# Reading a Nanobody Interface on a Tetratricopeptide Repeat Protein

The target is a tetratricopeptide repeat protein, possibly one domain of a longer chain. Such repeats are helical and often serve as docking surfaces for other proteins. The binder is a nanobody, a single antibody domain with three variable loops (CDR1 to CDR3).

Target sequence: MKELSNVDPDLEQSIISIVEDGNVFNVNKNYSSALQNYQKAWALLPEPKLEWELISLWLSGSFYTTYFNLKDYENAKIWAHSKLAATSSDIDTGPYIDLGMVYYELGQYDEAYKYFNAAYECGKARAFKERPKKYLDFYLKETKQKDKK

Starting design: QVQLVESGGSLVQPGGSLRLSCAASGRTSSIFATGWFRQAPGKEREFVAAILSFGSRTNYADSAKGRFTLSRDNTKNTVYLQMNSLKPDDTAVYYCAANAMGLLSPKPELWDYWGQGTQVTVSS

Computed backbone of the complex, before any changes:
């Protein structure tokens, strides 16, 4: 992972400014304008877009959260995968939880279980803290059923 | 949960210096901004300064500019507020706050996590 501030600090400032404007729209629940800002920022990010320390994760997370709140789980899934690809930490369970959640909401329970299991192996129940209880309950129930085999 | 613990609050004389620390624990990978607010007796909580988790972006209240400096140590999940040229008007409980969105906003209601506060008293 590389820091954009080391390569092009003026570009980093421009991208940060655009994302911050999008975040203001997001706070006011103007999700359409927020997404327009995130797309503008994403377009400015140099290739490969997922290599930039923290900023790729931040922007991917902004997209994911916005689409998830809109219940656009197809797009939320795309950005949840981007979040996972942009993380540099093997112990960061957030991207795995996000993928599990989006697959769960899509009714793709085998994929949801796979990603929740990846999170659980790293962080156990702590990985599910701050998320709706239904996701951990789903994982534990599926684990008991699979263990009976 | 994210947990924020402030330290470093003390009694100092006018013109003195003090460094506050805000140590974050728990799910710290979801924090993209950390900041400081303060509350004097009988007053509203007011913004002091905020820093983004990456790059060099900061926001300082006018009352802090030139006297207070933010820094961070991401290996310790800690943000520091160096306070120089302290005045009696700086007397307050100082609260650390953090948010997941990465906003450097002066509005307290936009901050997701809060510490318990540390007392700073500037008096002769």
């Amino acid at each position: 992972m590389k820091e954009l501030s080391n390569v092009d600090p003026d570009l980093e400032q421009s991208i940060i400014s655009i994302v911050e404007d999008g975040n203001v729209f997001n706070v006011n629940k103007n999700y359409s304008s927020a997404l327009q800002n995130y797309q503008k920022a994403w377009a400015l990010l140099p290739e490969p877009k997922l290599e930039w320390e923290l900023i790729s994760l931040w922007l991917s997370g902004s997209f994911y959260t916005t689409y998830f709140n809109l219940k656009d789980y197809e797009n939320a899934k795309i950005w949840a995968h981007s979040k996972l690809a942009a993380t540099s930490s093997d112990i960061d369970t957030g991207p795995y939880i996000d993928l599990g959640m989006v697959y769960y909401e899509l009714g793709q329970y085998d994929e949801a279980y796979k990603y929740f299991n990846a999170a659980y192996e790293c962080g156990k129940a702590r990985a599910f803290k701050e998320r709706p209880k239904k996701y951990l309950d789903f994982y534990l129930k599926e684990t008991k059923q699979k263990d009976k085999k | 949960q994210v947990q924020l613990v402030e330290s470093g609050g003390s009694l100092v004389q006018p013109g003195g210096s003090l460094r506050l620390s805000c140590a974050a624990s728990g799910r710290t990978s979801s924090i993209f901004a950390t900041g400081w607010f303060r509350q004097a007796p009988g007053k509203e909580r007011e913004f002091v300064a905020a820093i983004l988790s990456f790059g060099s972006r900061t926001n300082y209240a006018d009352s802090a500019k030139g006297r207070f400096t933010l820094s961070r140590d991401n290996t310790k999940n800690t943000v520091y507020l160096q306070m120089n040229s302290l005045k009696p008007d700086d007397t307050a409980v100082y609260y650390c706050a953090a948010n997941a969105m990465g906003l450097l906003s002066p509005k307290p209601e936009l901050w997701d996590y809060w510490g318990q506060g540390t007392q700073v008293t500037v008096s002769s």

Everything below, structures and outcomes alike, is computed; none of it has been measured in an assay. Binder residues are numbered sequentially along the chain shown.

The site combines an oily helical surface with a charged rim. In the modelled starting complex, the binder's F54 (CDR2) sits among the target's I16, L54, I55 and W58. Its L52 and R57 also pack on I16, and F32 (CDR1) covers L57 and W58. From CDR3, M101 reaches N23, N26 and W58, while L103 and L110 pack against V27. At the rim, S29 hydrogen-bonds to D92, and R27 lies near the like-charged R131.

Each design below changes the incumbent, the best design so far.

## L52V

In the event of L52V, affinity for the target will probably decrease, and by a large margin. In the incumbent, L52 in CDR2 packs on the target's I16. Valine is also oily but shorter, and the model finds no reliable placement for it. A likely reason is that it fills less of the space against I16. The incumbent stays.

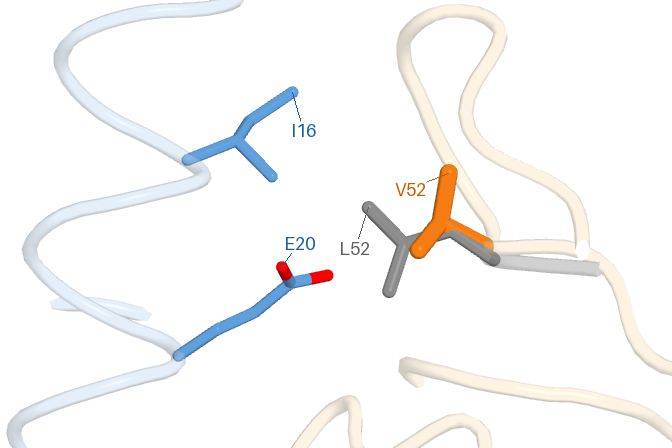
Close-up of L52V, with the old side chain in gray, the new one in orange and the target's I16 and E20 in blue. These views use one predicted model apiece and draw its polar contacts as dashes; only those that persist from model to model count as bonds in the text.

## F54Y

With F54Y applied, binding to the target is presumably reduced, again by a lot. The binder's F54 lies against four oily target residues: I16, L54, I55 and W58. Tyrosine keeps the ring but adds a polar hydroxyl, and the modelled pose is no longer dependable. The hydroxyl probably suits this greasy patch poorly. The incumbent is unchanged.

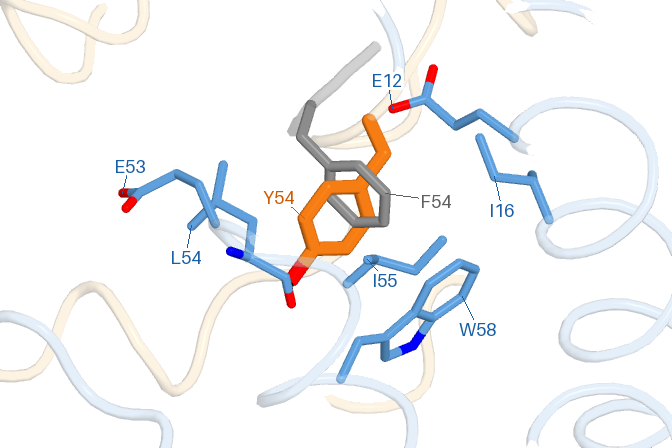
Close-up of F54Y, with the target's E12, I16, E53, L54, I55 and W58.

## S29R+G55Y+Y113F

With S29R+G55Y+Y113F, the binder may well bind the target far less avidly. Before the change, S29 hydrogen-bonds to the target's D92, while G55 and Y113 only graze E12 and E130. Afterwards none of the three positions has a trustworthy pose. Arginine could in principle pair with D92, so charge alone does not explain the loss. One possibility is that tyrosine is too bulky where glycine sat, but the mutations come together and cannot be separated. None is kept.

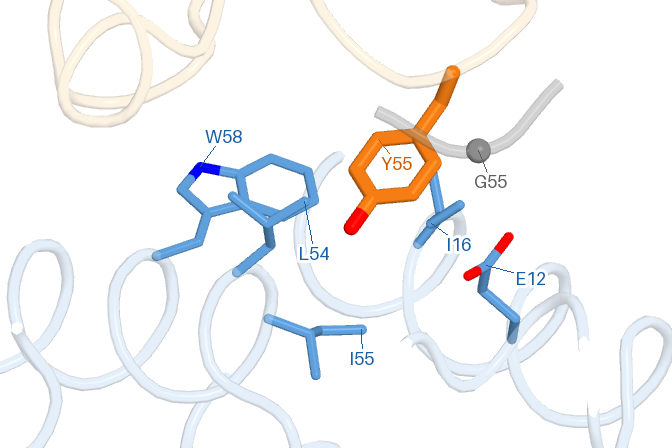
Close-up of G55Y, with the target's E12, I16, L54, I55 and W58.

## R57N

The R57N variant, set against the incumbent, is predicted to be an equivalent binder of the target. R57, at the end of CDR2, packs on the target's I16. Asparagine keeps that contact and adds a hydrogen bond to Q13. The new bond perhaps offsets the loss of a longer, charged side chain. With no predicted gain, the incumbent keeps its arginine.

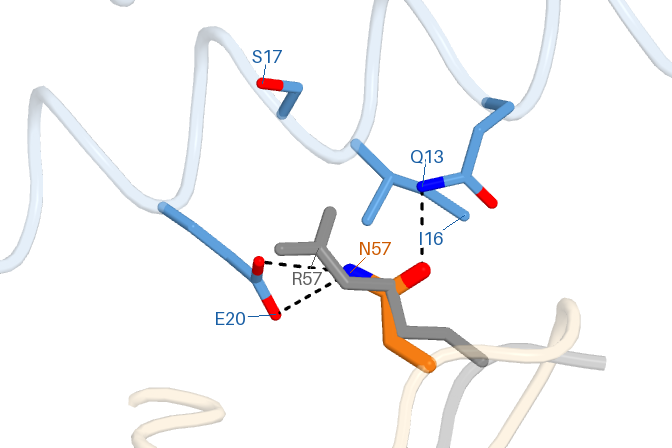
Close-up of R57N, with the target's Q13, I16, S17 and E20.

## F32M

With the incumbent as the baseline, F32M is predicted to lower affinity for the target sharply. Methionine still packs on the target's L57 and W58, as phenylalanine does, but M101 in CDR3 loses its packing on N23. Losing the flat aromatic ring may matter, though the contacts alone do not account for so large a drop. Phenylalanine stays.

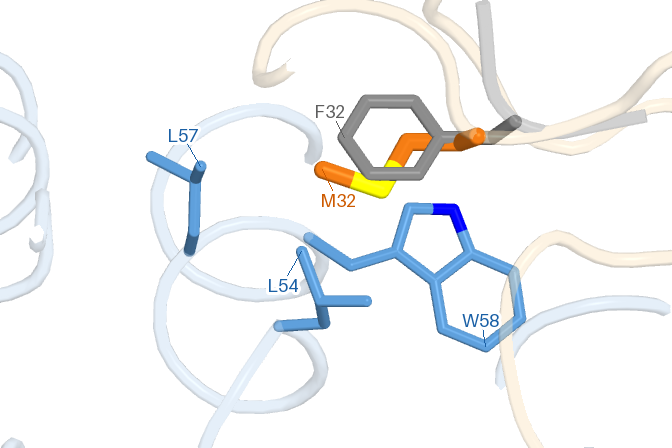
Close-up of F32M, with the target's L54, L57 and W58.

## T28P

T28P, when placed in the incumbent, is predicted to shift binding to the target favorably. T28 in CDR1 has no steady contact with the target, and P28 itself only brushes D92. The clearer change is next door: S29 now packs on the target's L57 and hydrogen-bonds to D92 through its backbone. Proline restricts the backbone, which may help hold the loop in this shape. T28P is carried forward in the new incumbent.

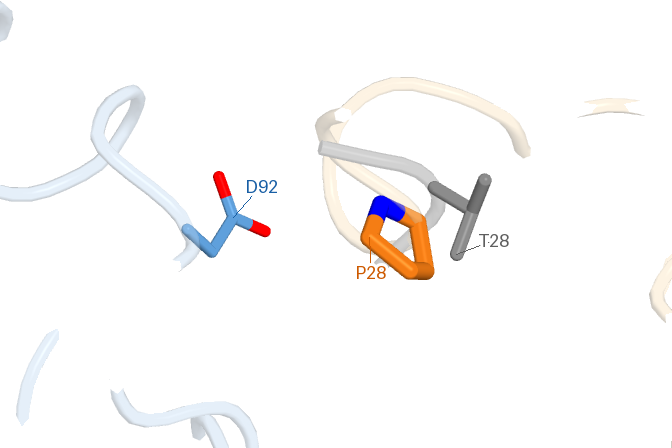
Close-up of T28P, with the target's D92 and the old binder laid onto the new pose.

## F32Y+L52M+F54Y

In the event of F32Y+L52M+F54Y, affinity for the target will probably decrease greatly. All three residues serve the oily patch: F32 on the target's L54, L57 and W58, L52 on I16 and W58, and F54 on I16, L54, I55 and W58. None of the replacements is placed with confidence. Two added hydroxyls in greasy surroundings are a plausible cause, and F54Y is already predicted to be harmful alone. The shares of F32Y and L52M remain unknown. The incumbent stands.

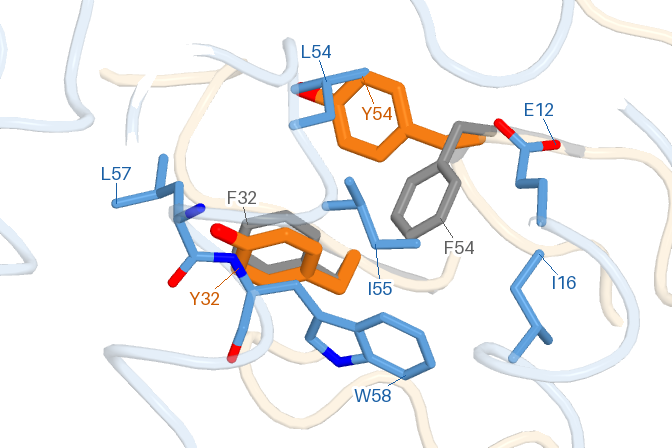
Close-up of F54Y and F32Y, laid onto the earlier design's pose, with the target's E12, I16, L54, I55, L57 and W58.

## S53Y

With S53Y applied, binding to the target is presumably reduced. S53 in CDR2 just grazes the target's L54, and tyrosine packs on it properly. Yet other contacts move: L52 leaves I16 for E20, Q1 loses its packing on K129, and M101 picks up S62 and T65. The bulkier side chain may gain its own contact by disturbing its neighbors. Serine stays in the incumbent.

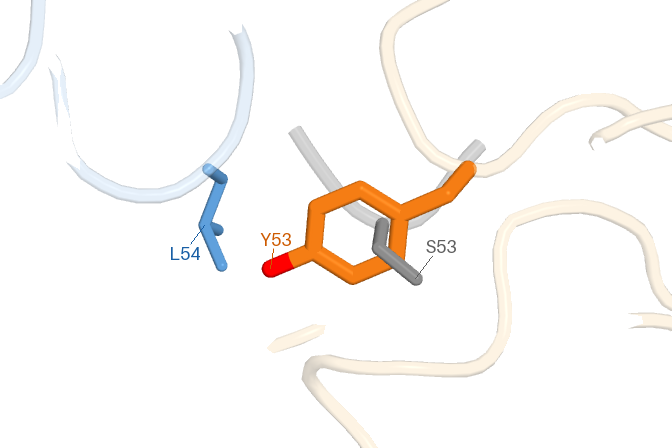
Close-up of S53Y, with the target's L54.

## F32M+L52G+M101E

With F32M+L52G+M101E, the binder may well bind the target less avidly. M32 keeps L57 and W58 but loses the target's L54. G52 has no side chain to pack on I16 or W58, and touches nothing steadily. E101 keeps its backbone hydrogen bonds to N23 and W58 but no longer packs on N26, and L110 drops V27. The shared theme is probably lost oily surface, though no single mutation can be blamed. The incumbent is kept.

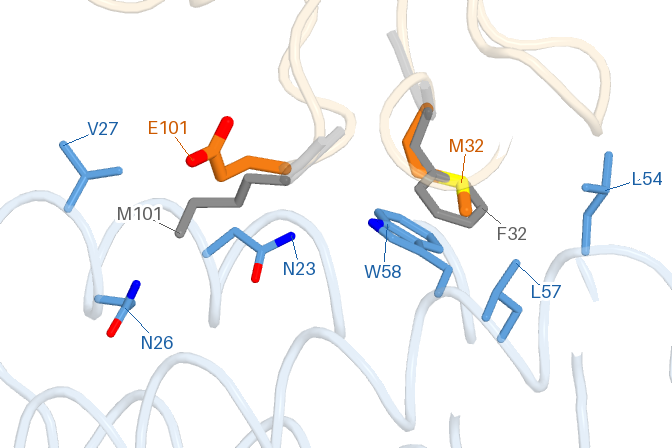
Close-up of M101E and F32M, with the target's N23, N26, V27, L54, L57 and W58.

## F54L

The F54L variant, set against the incumbent, is predicted to be a stronger binder of the target. Leucine packs on the same four target residues as phenylalanine did: I16, L54, I55 and W58. The contact list therefore does not explain the gain. It does show that an oily side chain without a ring can serve here. F54L joins T28P in the new incumbent.

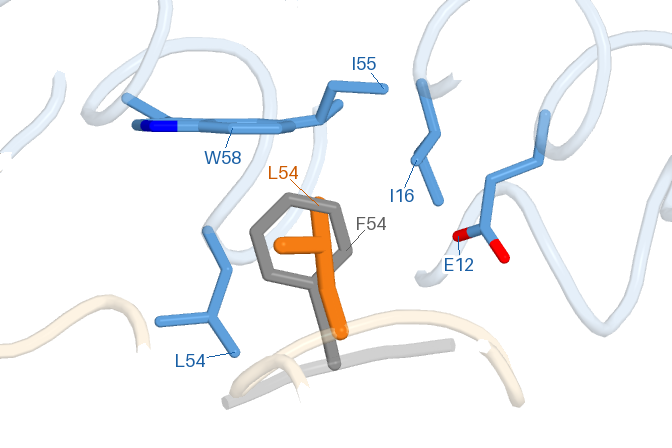
Close-up of F54L, with the target's E12, I16, L54, I55 and W58.

## F32Y+M101T+L104F

With the incumbent as the baseline, F32Y+M101T+L104F is predicted to lower affinity for the target. The binder settles in a different pose: Y32 packs on H81, T101 moves to Y115, and F104 has no steady contact. F32's and M101's former contacts with the oily patch and N23 are gone. Two more polar side chains may weaken the hold on the original site, but the mutations are not separable. The incumbent remains.

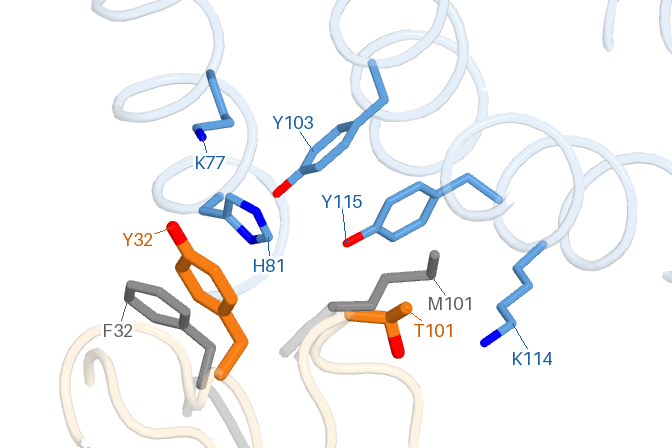
Close-up of M101T and F32Y, with the target's K77, H81, Y103, K114 and Y115 and the old binder laid onto the new pose.

## S53E+L54Y+G55A

S53E+L54Y+G55A, when placed in the incumbent, is predicted to shift binding to the target strongly in the unfavorable direction. The binder's L54 fills the oily pocket, while S53 and G55 make only light contacts around it. After the change, the model cannot settle any of the three. Tyrosine's hydroxyl at position 54 is a reasonable suspect, but E53 and A55 may contribute. All three are dropped.

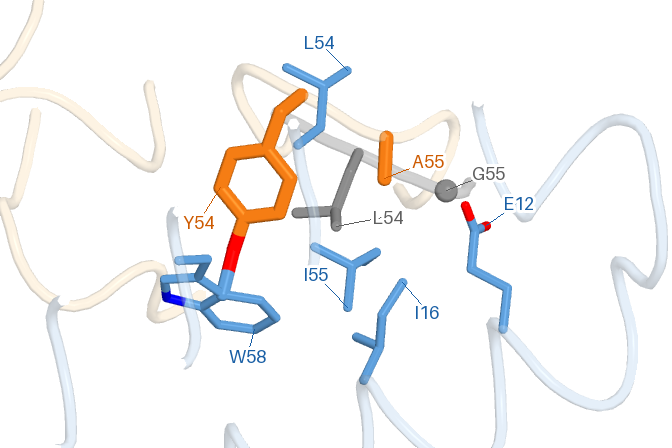
Close-up of L54Y and G55A, with the target's E12, I16, L54, I55 and W58.

## S53Y, with L54 in the binder

In the event of S53Y, affinity for the target will probably decrease, now with leucine at the binder's position 54. Y53 again packs on the target's L54, and P28 gains S89. Meanwhile Q1, at the binder's start, loses both its hydrogen bond to and its packing on K129. The local gain perhaps costs more at the rim than it returns. Serine is retained.

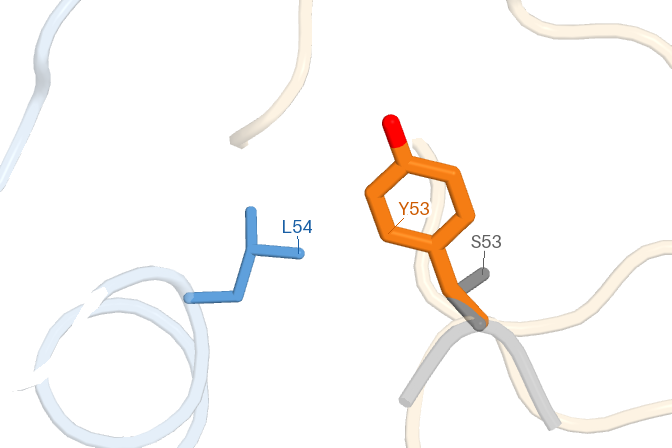
Close-up of S53Y in the design carrying L54, with the target's L54.

## P28T+L54F+L110Y

With P28T+L54F+L110Y applied, binding to the target is presumably reduced by a large margin. F54 and Y110 keep the packing of the leucines they replace. The losses lie at the rim: T28 has no steady contact, S29 gives up its backbone hydrogen bond to D92, and Q1 lets go of K129. Losing proline's restraint may loosen CDR1, but the three changes arrive together. The incumbent holds.

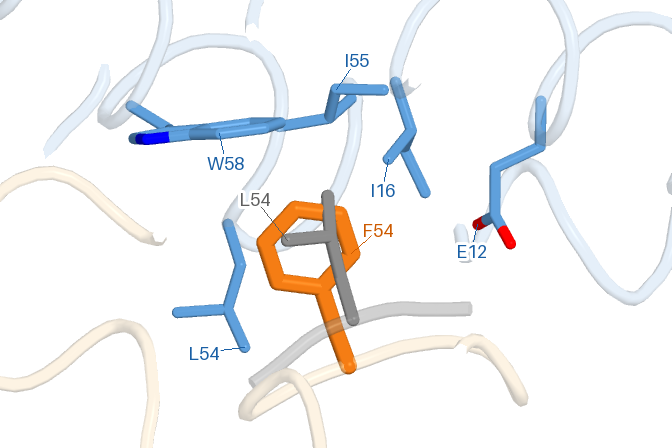
Close-up of L54F, with the target's E12, I16, L54, I55 and W58.

## R27S+S53Y+N99S

With R27S+S53Y+N99S, the binder may well bind the target more avidly. R27 forms a salt bridge with E130 but sits near the like-charged R131. S27 instead hydrogen-bonds to D92 and to the backbone of G94. Backbone hydrogen bonds also form from G26 to T93 and from Q1 to R126, while Q1 loses K129. Y53 only grazes L54, and position 99 touches nothing before or after. Relief from the R131 repulsion may help, but the trio is not separated, and S53Y alone is twice predicted to weaken binding. All three mutations are carried forward.

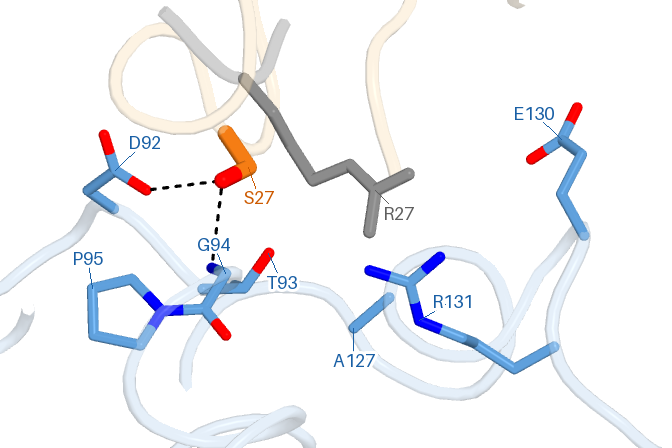
Close-up of R27S, with the target's D92, T93, G94, P95, A127, E130 and R131.

## The overall best design

The last incumbent is the overall best, predicted to bind far better than the starting design. It carries R27S, T28P, S53Y, F54L and N99S.

Final design: QVQLVESGGSLVQPGGSLRLSCAASGSPSSIFATGWFRQAPGKEREFVAAILYLGSRTNYADSAKGRFTLSRDNTKNTVYLQMNSLKPDDTAVYYCAASAMGLLSPKPELWDYWGQGTQVTVSS

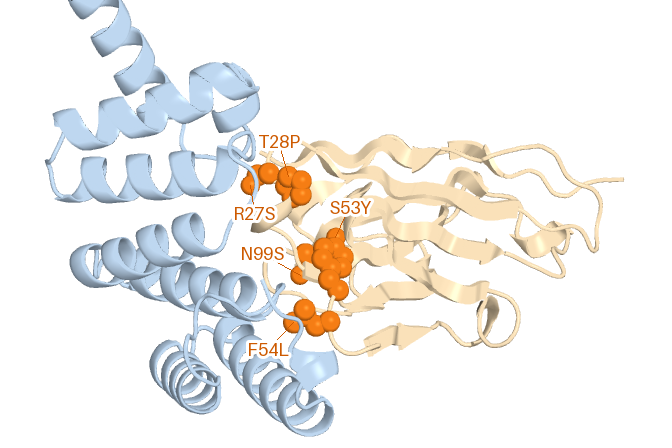
The whole final complex, with the target in pale blue, the binder in pale orange and the side chains that differ from the start as orange spheres.

## What this target wants from a binder

The predictions favor an oily core. Binder position 54 needs a greasy side chain against the target's I16, L54, I55 and W58: leucine is favored over phenylalanine, and tyrosine fares badly every time, including alone. At 52, keep leucine; valine alone is predicted to be much worse, and methionine and glycine appear only in losing groups. At 32, keep phenylalanine; methionine alone is costly, while tyrosine is untested by itself. M101 is best left as it is, though its replacements were never isolated.

The rim rewards a well-held CDR1. Proline at 28 is favored, with S29 bonding to D92. Serine at 27 belongs to a favorable trio, so its own share is uncertain. Position 57 tolerates either arginine or asparagine. Tyrosine at 53 depends on context: unfavorable alone, acceptable within that trio.

Avoid polar groups facing the oily patch, and do not judge a mutation by its own new contact alone, since its neighbors may pay for it.